The target is a DUF4440 domain-containing protein from the Terrabacteria group, and the binder is a nanobody.

Target sequence: MTDTIQSFFAEWPRAEQAGDVARLDRLLTDDFVGTGPLGFTLPRPAWLARFGQGLRYDGFSVEDLQPHEHGDSAVVLGRHRQTGSFGGAPIPQVLQATHVLTRDGAGWRLAAVHMSFVAGTPGAPPLPAGARGRGPADDA

Starting nanobody, with residues numbered sequentially along the chain as shown: QVQLVESGGGLVQVGGSLRLSCVVSGSAFRLGQMGWYRQAPGKRREMVADIKPFNYKIYAGSVKGRFTISRDNAKKTSYLQMNNVKPEDTGVYYCRLVSFGFYWGQGTQVTVSS

The predicted pose of the binder on its target:
């Protein structure tokens, strides 16, 4: 039920928030890879297993979508807003993400996601010396 | 600062077992990648095992089935269980943490003897 990029981003964040591995299994390509904000890339089985390994969302949404379509592929920028925990510790609340989607006869599916921390947001690392942000982390 | 201290190295007979430990002091361990690397004299440091977030484990082909990486986040400790050791497993074993930086331990010597 993901005939459009808009319909994909109506369904995928709900599946992610729920930790619904069966829905996620249908929304990811067979060769999916995911890269978290620390730069660690996980193959598809390990990505789907995240929820059995202690990831829990209390909230998850994607804002500020900027789709760039190239035929049967798309690069979609978006901002993840999330609350929850990993192993009892809070997760980063804001991540900037690039989503790579592909379409076939079954609709749009996620081929890759790549996340970055957003400076000055809760859970982001401090900036290196000589870089300045205006966020709450700078006021600590 | 973040510091890594390896322990458990030493002399082990061929076919024997040894357990290495790496204790992390400081922050950020629970969200990072831990690894074990080794270096034989005159050779480059090579990956032995990595454990990524969500317990995704990767092993060098030469140790797969014989070595097991694990971690205990409450103790901020990573383990390398080395079973059925071979002479080619001889070297200095280094613990590695990747989190909000790259950190290495000082190394612990493992020597496999007949």
């Amino acid at each position: 039920m993901t005939d459009t990029i808009q319909s994909f981003f109506a369904e995928w964040p709900r599946a992610e928030q729920a930790g619904d591995v069966a829905r996620l299994d249908r929304l990811l390509t067979d060769d999916f890879v995911g890269t978290g904000p620390l730069g660690f890339t996980l193959p598809r089985p390990a990505w789907l297993a995240r929820f059995g390994q202690g990831l829990r969302y209390d909230g998850f949404s994607v804002e500020d979508l900027q789709p760039h379509e190239h035929g049967d592929s798309a690069v979609v920028l978006g901002r993840h807003r999330q609350t929850g925990s990993f192993g009892g510790a809070p997760i980063p609340q804001v991540l900037q993400a690039t989503h790579v989607l592909t379409r076939d006869g079954a609709g749009w599916r996620l081929a890759a996601v790549h996340m970055s921390f957003v400076a000055g947001t809760p859970g982001a690392p401090p900036l290196p010396a000589g870089a300045r942000g205006r966020g709450p982390a700078d006021d600590a | 600062q973040v510091q890594l201290v390896e322990s458990g190295g030493g002399l082990v007979q061929v076919g024997g077992s040894l357990r290495l430990s790496c204790v992390v002091s400081g922050s950020a361990f629970r969200l990072g990648q831990m690894g074990w690397y080794r270096q034989a004299p005159g050779k480059r440091r090579e990956m032995v095992a990595d454990i990524k977030p969500f317990n995704y484990k990767i092993y060098a082909g030469s140790v797969k089935g014989r070595f097991t990486i694990s971690r205990d986040n409450a103790k901020k400790t990573s383990y390398l269980q080395m079973n059925n050791v071979k002479p080619e497993d001889t070297g200095v074993y280094y613990c590695r943490l990747v989190s909000f930086g790259f950190y290495w331990g000082q190394g612990t010597q493992v020597t496999v003897s007949s």

Every structure and effect described here is computed by a structural model, so treat each as likely but unverified by any measurement.

The starting nanobody is the first baseline, and the first variant is R30M + K52E + F100W. My guess is that this combination weakens binding. In the baseline, the binder's Arg30 (CDR1) rests on the target's Ala89. Its Lys52 (CDR2) hydrogen-bonds to the backbone of the target's Thr41 and lies against Leu42, while Phe100 (CDR3) packs against Leu38, Phe117 and Pro125. The model can't place the variant reliably, so its new contacts are unknown. One plausible reason is that K52E reverses a charge and puts that hydrogen bond at risk. The baseline stays as it was.

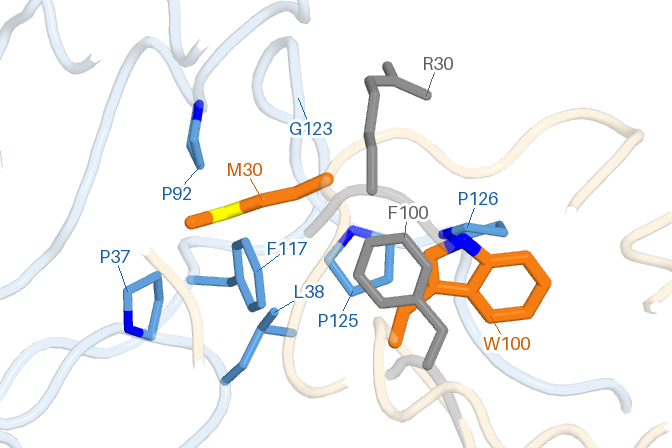
R30M and F100W near the target's Leu38, Pro92, Phe117 and Pro125, with the old side chains in gray, the new ones in orange and the target's residues in blue. The close-ups each come from a single predicted structure, whose polar contacts are dashed; the description keeps to bonds found in a majority of the models.

Next comes L31F + F100Y, again on the starting nanobody. Modelled in complex with the target, this variant is seemingly no different as a binder. Leu31 (CDR1) packs on the target's Phe86; Phe31 does the same and also reaches Ile91. Tyr100 keeps all three of Phe100's contacts. Both swaps probably preserve enough bulk to hold their places, but a tie doesn't replace the baseline, so neither edit is carried forward.

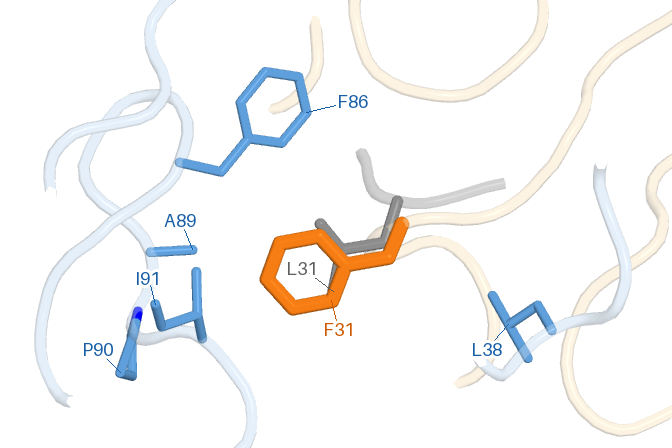
L31F beside the target's Phe86, Ala89, Pro90 and Ile91.

The next variant moves to CDR2 with P53E + F54W. After these edits, the binder is predicted to show a large loss in affinity relative to the running best. Pro53 sits on the target's Phe40, and Phe54 packs among Arg50, Leu55 and Phe86. No trustworthy placement emerges for either replacement. P53E may hurt by setting a negative charge against an aromatic ring, though the pair can't be separated. The baseline is unchanged.

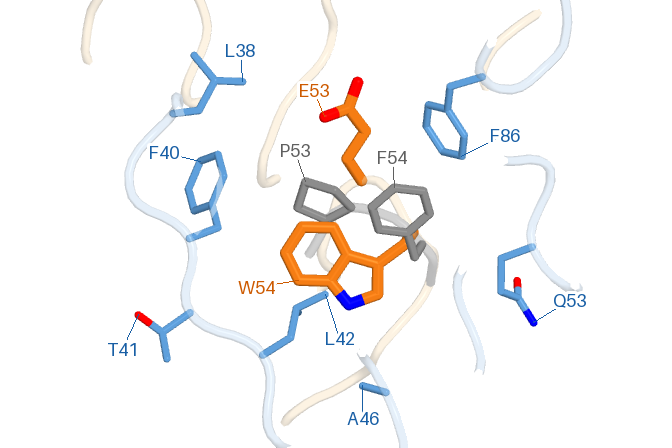
P53E and F54W laid onto the earlier design's pose, near the target's Phe40, Leu42, Gln53 and Phe86.

Now try Q33R + P53L + F54L + N55D. On the matter of these four edits, predicted binding suffers badly. In the baseline, Gln33 (CDR1) and Pro53 both lie on the target's Phe40, Phe54 fills its spot by Arg50, Leu55 and Phe86, and Asn55 hydrogen-bonds to Gln53. The variant's own contacts can't be read with any confidence. F54L gives up an aromatic ring, which may be part of the trouble, but no single edit can be blamed. All four are dropped.

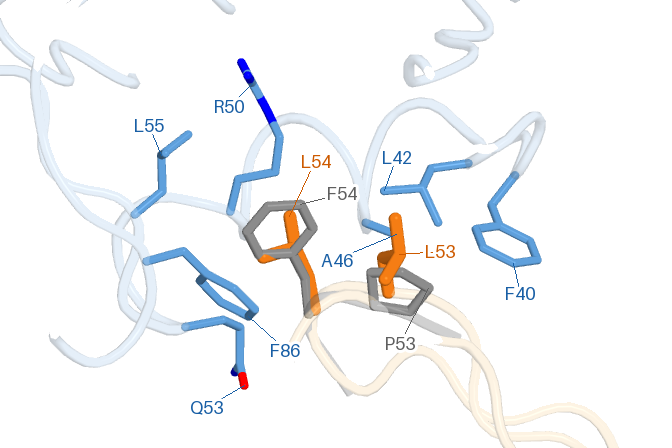
P53L and F54L laid onto the earlier design's pose, near the target's Phe40, Arg50, Leu55 and Phe86.

L31F and F100Y return, this time joined by I58E. Against the running best, the L31F + I58E + F100Y variant wins on predicted affinity. Phe31 packs on the target's Phe86, and Tyr100 again covers Leu38, Phe117 and Pro125. Residue 58 (CDR2) has no steady target contact before or after. Since the other two edits only tied without it, I58E appears to make the difference, yet the contacts don't show how. All three edits join the baseline.

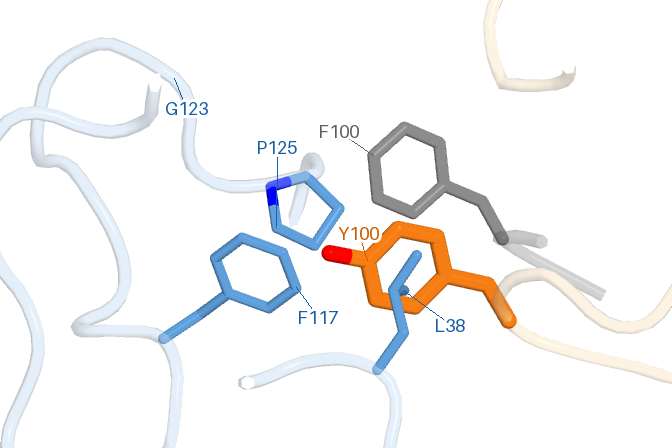
F100Y beside the target's Leu38, Phe117, Gly123 and Pro125.

On this updated baseline, consider G32E + P53D + N55L. Here's what the trio is expected to do to this binder: it lowers affinity by a wide margin. Gly32 (CDR1) only grazes the target's Leu38 and Phe40, Pro53 packs on Phe40, and Asn55 now makes just a light contact with Gln53. The replacements can't be positioned dependably. As with P53E, P53D would bring a negative charge to Phe40, a likely but unproven source of harm. The baseline holds.

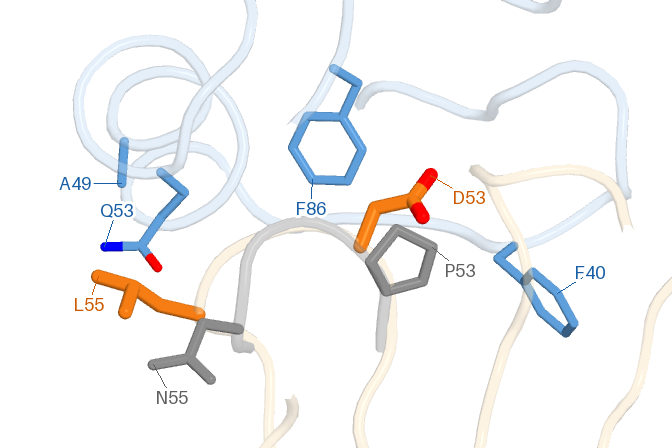
P53D and N55L near the target's Phe40, Ala49, Gln53 and Phe86.

The next variant is R30F + F31K + N55Y. My guess is that it weakens binding severely. Before the edits, Arg30 packs on the target's Ala89, Phe31 on Phe86, and Asn55 lightly meets Gln53. Afterwards the model offers no dependable arrangement. F31K trades an aromatic side chain for a charged one beside an aromatic residue, which may well be costly, although the other edits could contribute. None is kept.

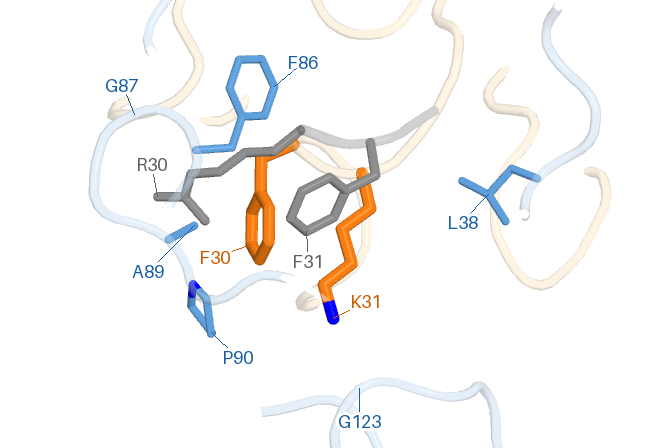
R30F and F31K near the target's Phe86, Gly87, Ala89 and Pro90.

G32R + Q33E + F54S follows. Modelled in complex with the target, this variant is seemingly a much weaker binder. Phe54 now reaches five target residues: Leu42, Arg50, Gln53, Leu55 and Phe86. Gln33 covers Phe40, and Gly32 still makes only slight contact. The new interface remains unresolved. Serine is small and polar, so it probably can't fill the space phenylalanine occupies; how much the two CDR1 edits add is unclear. The baseline stays.

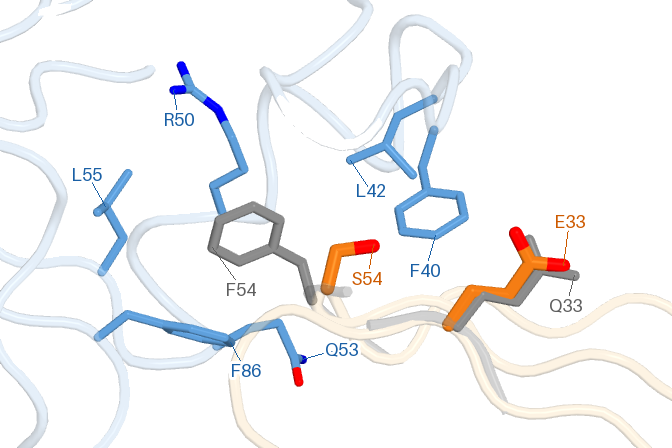
Q33E and F54S laid onto the earlier design's pose, near the target's Phe40, Arg50, Leu55 and Phe86.

Two aromatic residues change together in F54R + Y100N. After these edits, the binder is predicted to show a very large loss in affinity relative to the running best. Phe54 has the same five neighbors as before, while Tyr100 packs on the target's Leu38, Phe117 and Pro125. How the replacements would sit is uncertain. Both edits swap an aromatic ring for a polar, non-aromatic side chain where the target is largely nonpolar, a reasonable explanation for the pair but not for either alone. Neither carries forward.

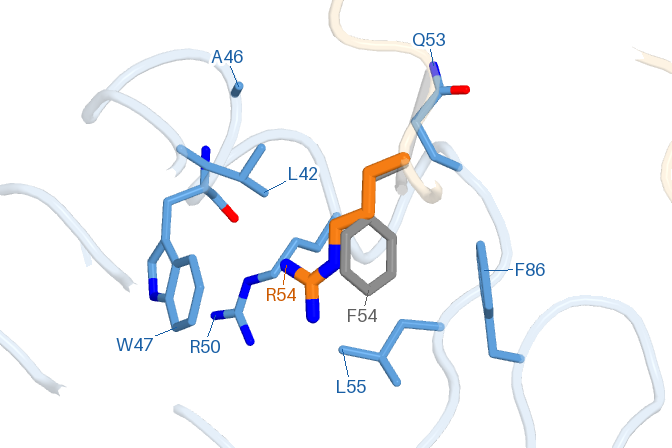
F54R laid onto the earlier design's pose, near the target's Leu42, Arg50, Leu55 and Phe86.

Consider Q33T + F102D. On the matter of this pair, predicted binding improves. Thr33 only skims the target's Phe40, where Gln33 had packed against it. Residue 102 (CDR3) has no steady target contact in either form. Elsewhere, Phe54 gains contact with Phe40 and Val98 (CDR3) loses it. These mixed changes don't clearly explain the gain, and neither edit can claim it alone. Both become part of the baseline.

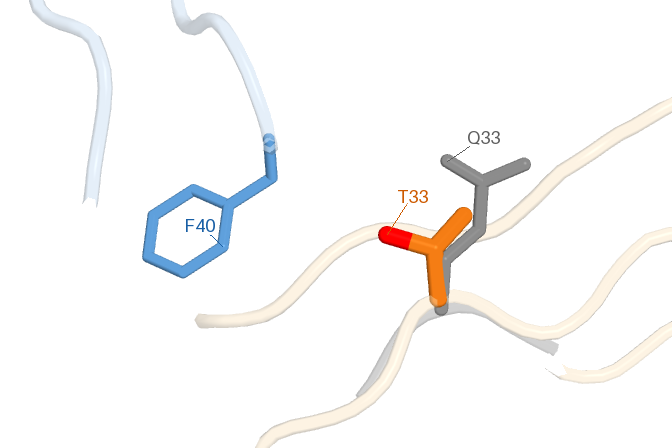
Q33T beside the target's Phe40.

The next variant combines F31V + K52E + Y56V + V98Y. Against the running best, it loses heavily on predicted affinity. Phe31 packs on the target's Phe86, Lys52 on Phe40 and Leu42, and Tyr56 (CDR2) on Leu42, Pro43 and Ala46; Val98 lightly meets Leu38. No replacement settles into a reliable position. Y56V removes an aromatic ring and much of its size, which could weaken that patch, but four edits at once hide the main cause. The baseline remains.

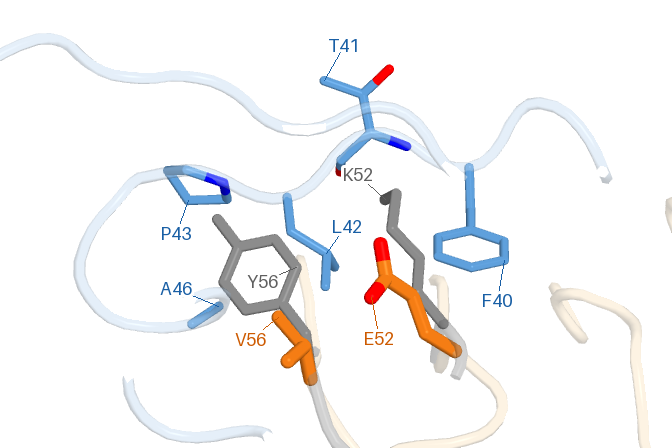
K52E and Y56V laid onto the earlier design's pose, near the target's Phe40, Leu42, Pro43 and Ala46.

Now take R30K + F31I + T33I + V98P. Here's what this set is expected to do to the binder: it lowers affinity. Arg30 had covered the target's Phe86 and Ala89, but Lys30 holds neither steadily. Ile31 stays on Phe86, and Ile33 packs more firmly on Phe40 than Thr33 did. Pro98 loses Val98's light touch on Leu38, and the unedited Lys52 loses Leu42. The extra contact at Phe40 apparently doesn't make up for these losses. No edit is adopted.

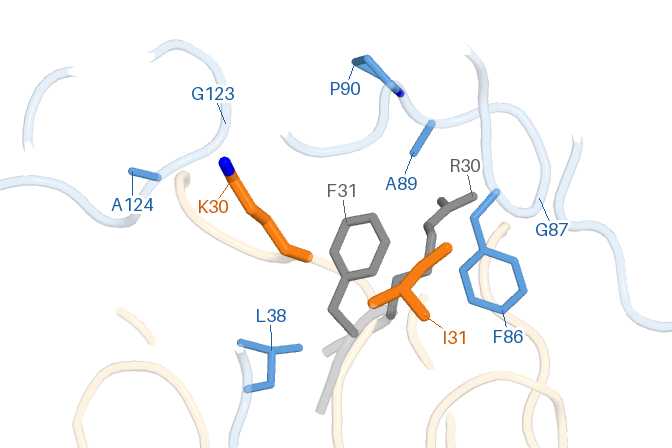
R30K and F31I near the target's Phe86, Gly87, Ala89 and Pro90.

The next variant is R30S + F54Y + Y56W + Y100L. My guess is that it weakens binding. Ser30 loses steady contact with the target's Phe86 and Ala89, probably because its side chain is so short. Tyr54 keeps most of Phe54's neighbors but drops Gln53. Trp56 retains Leu42, Pro43 and Ala46, and Leu100 retains Leu38 and Pro125. Position 30 shows the clearest loss, though the edits aren't tested separately. The baseline is kept.

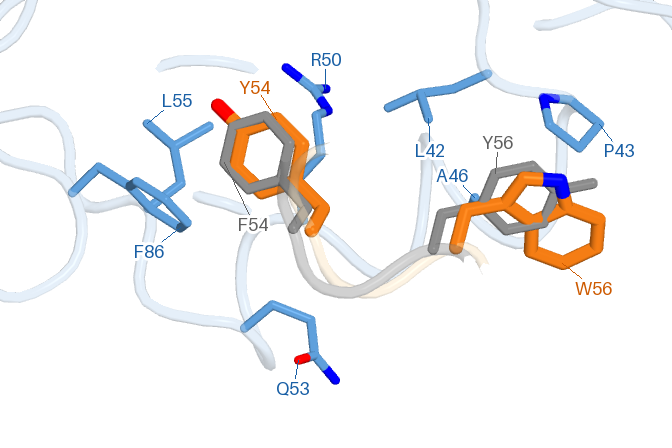
F54Y and Y56W near the target's Leu42, Ala46, Arg50 and Phe86.

A28D + F29I + R30I + P53I changes three CDR1 positions and one in CDR2. Modelled in complex with the target, this variant is seemingly a stronger binder. Ile30 keeps Arg30's contacts with the target's Phe86 and Ala89, while Ile53 holds Phe40 and adds Phe86. Residues 28 and 29 touch nothing steadily before or after. Phe31 gains Ile91 and Tyr100 gains Phe117, though Phe54 gives up Phe40. Nonpolar isoleucine plausibly suits this greasy surface, but the credit belongs to the group. All four edits enter the baseline.

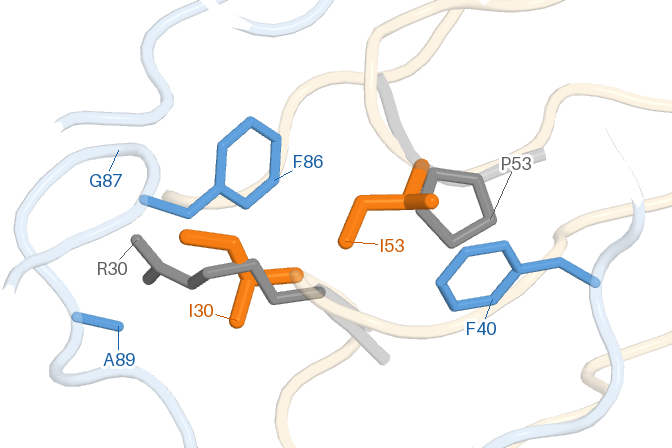
R30I and P53I near the target's Phe40, Phe86, Gly87 and Ala89.

From there, the next variant is F31L + I53P + Y100F. After these edits, the binder is predicted to show a loss in affinity relative to the running best. Phe31 had packed on the target's Phe86, Ala89 and Ile91; Leu31 rests on Pro92 instead. Pro53 keeps Phe40 but loses Phe86, and Phe100 matches Tyr100's contacts. The smaller contact areas at 31 and 53 probably matter, in proportions unknown. The baseline doesn't change.

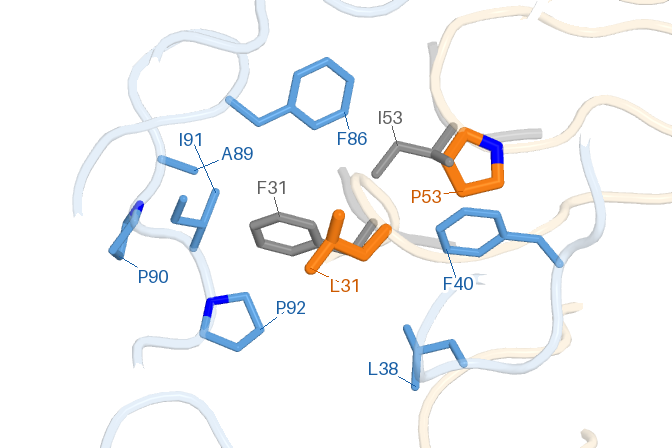
F31L and I53P near the target's Phe40, Phe86, Ile91 and Pro92.

Next is F31Y + K52R + F54I + S99G. On the matter of these four edits, predicted binding suffers greatly. Phe31 and Phe54 hold the same target neighbors as in the baseline just described, with Phe54 still spanning Leu42 to Phe86. Lys52 packs on Leu42, and Ser99 (CDR3) brushes Leu38. The altered interface can't be modelled with confidence. F54I loses an aromatic ring at a crowded contact point, one possible reason among several. None of the edits is retained.

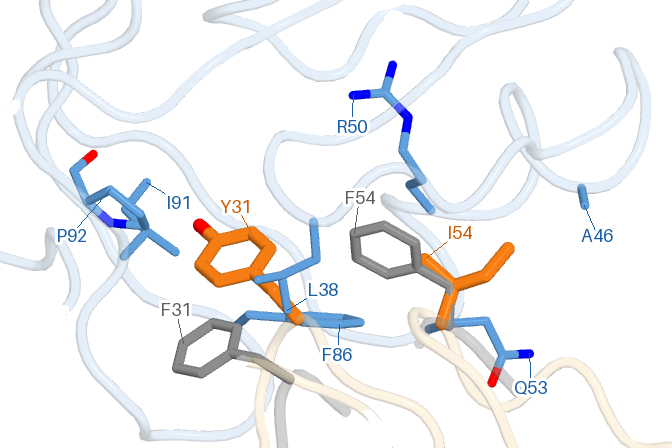
F31Y and F54I near the target's Arg50, Gln53, Phe86 and Ile91.

K52R + F54D + Y56I + Y100F is tried on the same baseline. Against the running best, this variant loses on predicted affinity, and by a lot. Lys52 and Tyr56 share the target's Leu42, with Tyr56 also covering Pro43 and Ala46. Phe54 keeps its five neighbors, and Tyr100 packs on Leu38, Phe117 and Pro125. The replacements' positions are too uncertain to interpret. F54D would put a negative charge into a mostly nonpolar setting, a likely problem, but not one isolated here. The baseline survives.

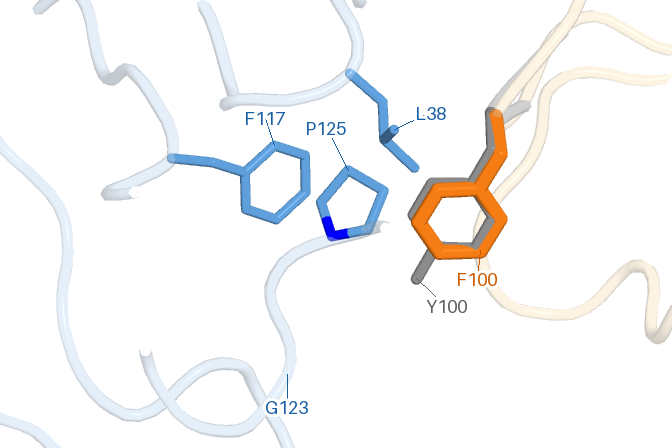
Y100F laid onto the earlier design's pose, near the target's Leu38, Phe117, Gly123 and Pro125.

The overall best is therefore the variant that added A28D + F29I + R30I + P53I to the earlier gains. It is predicted to bind far better than the starting nanobody, with moderate confidence in its interface.

Final nanobody: QVQLVESGGGLVQVGGSLRLSCVVSGSDIIFGTMGWYRQAPGKRREMVADIKIFNYKEYAGSVKGRFTISRDNAKKTSYLQMNNVKPEDTGVYYCRLVSYGDYWGQGTQVTVSS

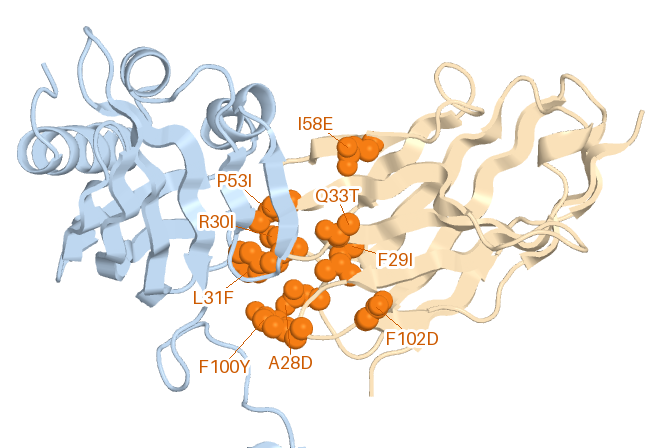
The whole final complex, with the target in pale blue, the binder in pale orange and the side chains that differ from the start shown as orange spheres.

What does this target want from a binder? The predictions favor a broad nonpolar surface with aromatic anchors. Phe54 is the most consistent: every variant that replaces it loses, whether the new side chain is aromatic, aliphatic, polar or charged, though always alongside other edits. At 31, phenylalanine serves well against Phe86, Ala89 and Ile91. At 100, tyrosine covers Leu38, Phe117 and Pro125; phenylalanine makes the same contacts, so the hydroxyl's value is unsettled.

Keep Tyr56 over Leu42, Pro43 and Ala46, and keep Lys52, since even arginine appears only in losing combinations. Isoleucine looks favorable at 30 and 53, but that isn't a license for any nonpolar residue: methionine and phenylalanine at 30, and leucine at 53, all appear in losing groups. At 33, a light touch from threonine is enough; packing harder on Phe40 brings no clear benefit.

Avoid acidic side chains at 52, 53 and 54, and treat changes at 32 and 55 warily. Yet acidic residues away from steady contact, at 28, 58 and 102, all sit in the best design. Only I58E has its benefit singled out by comparison, and its mechanism remains open.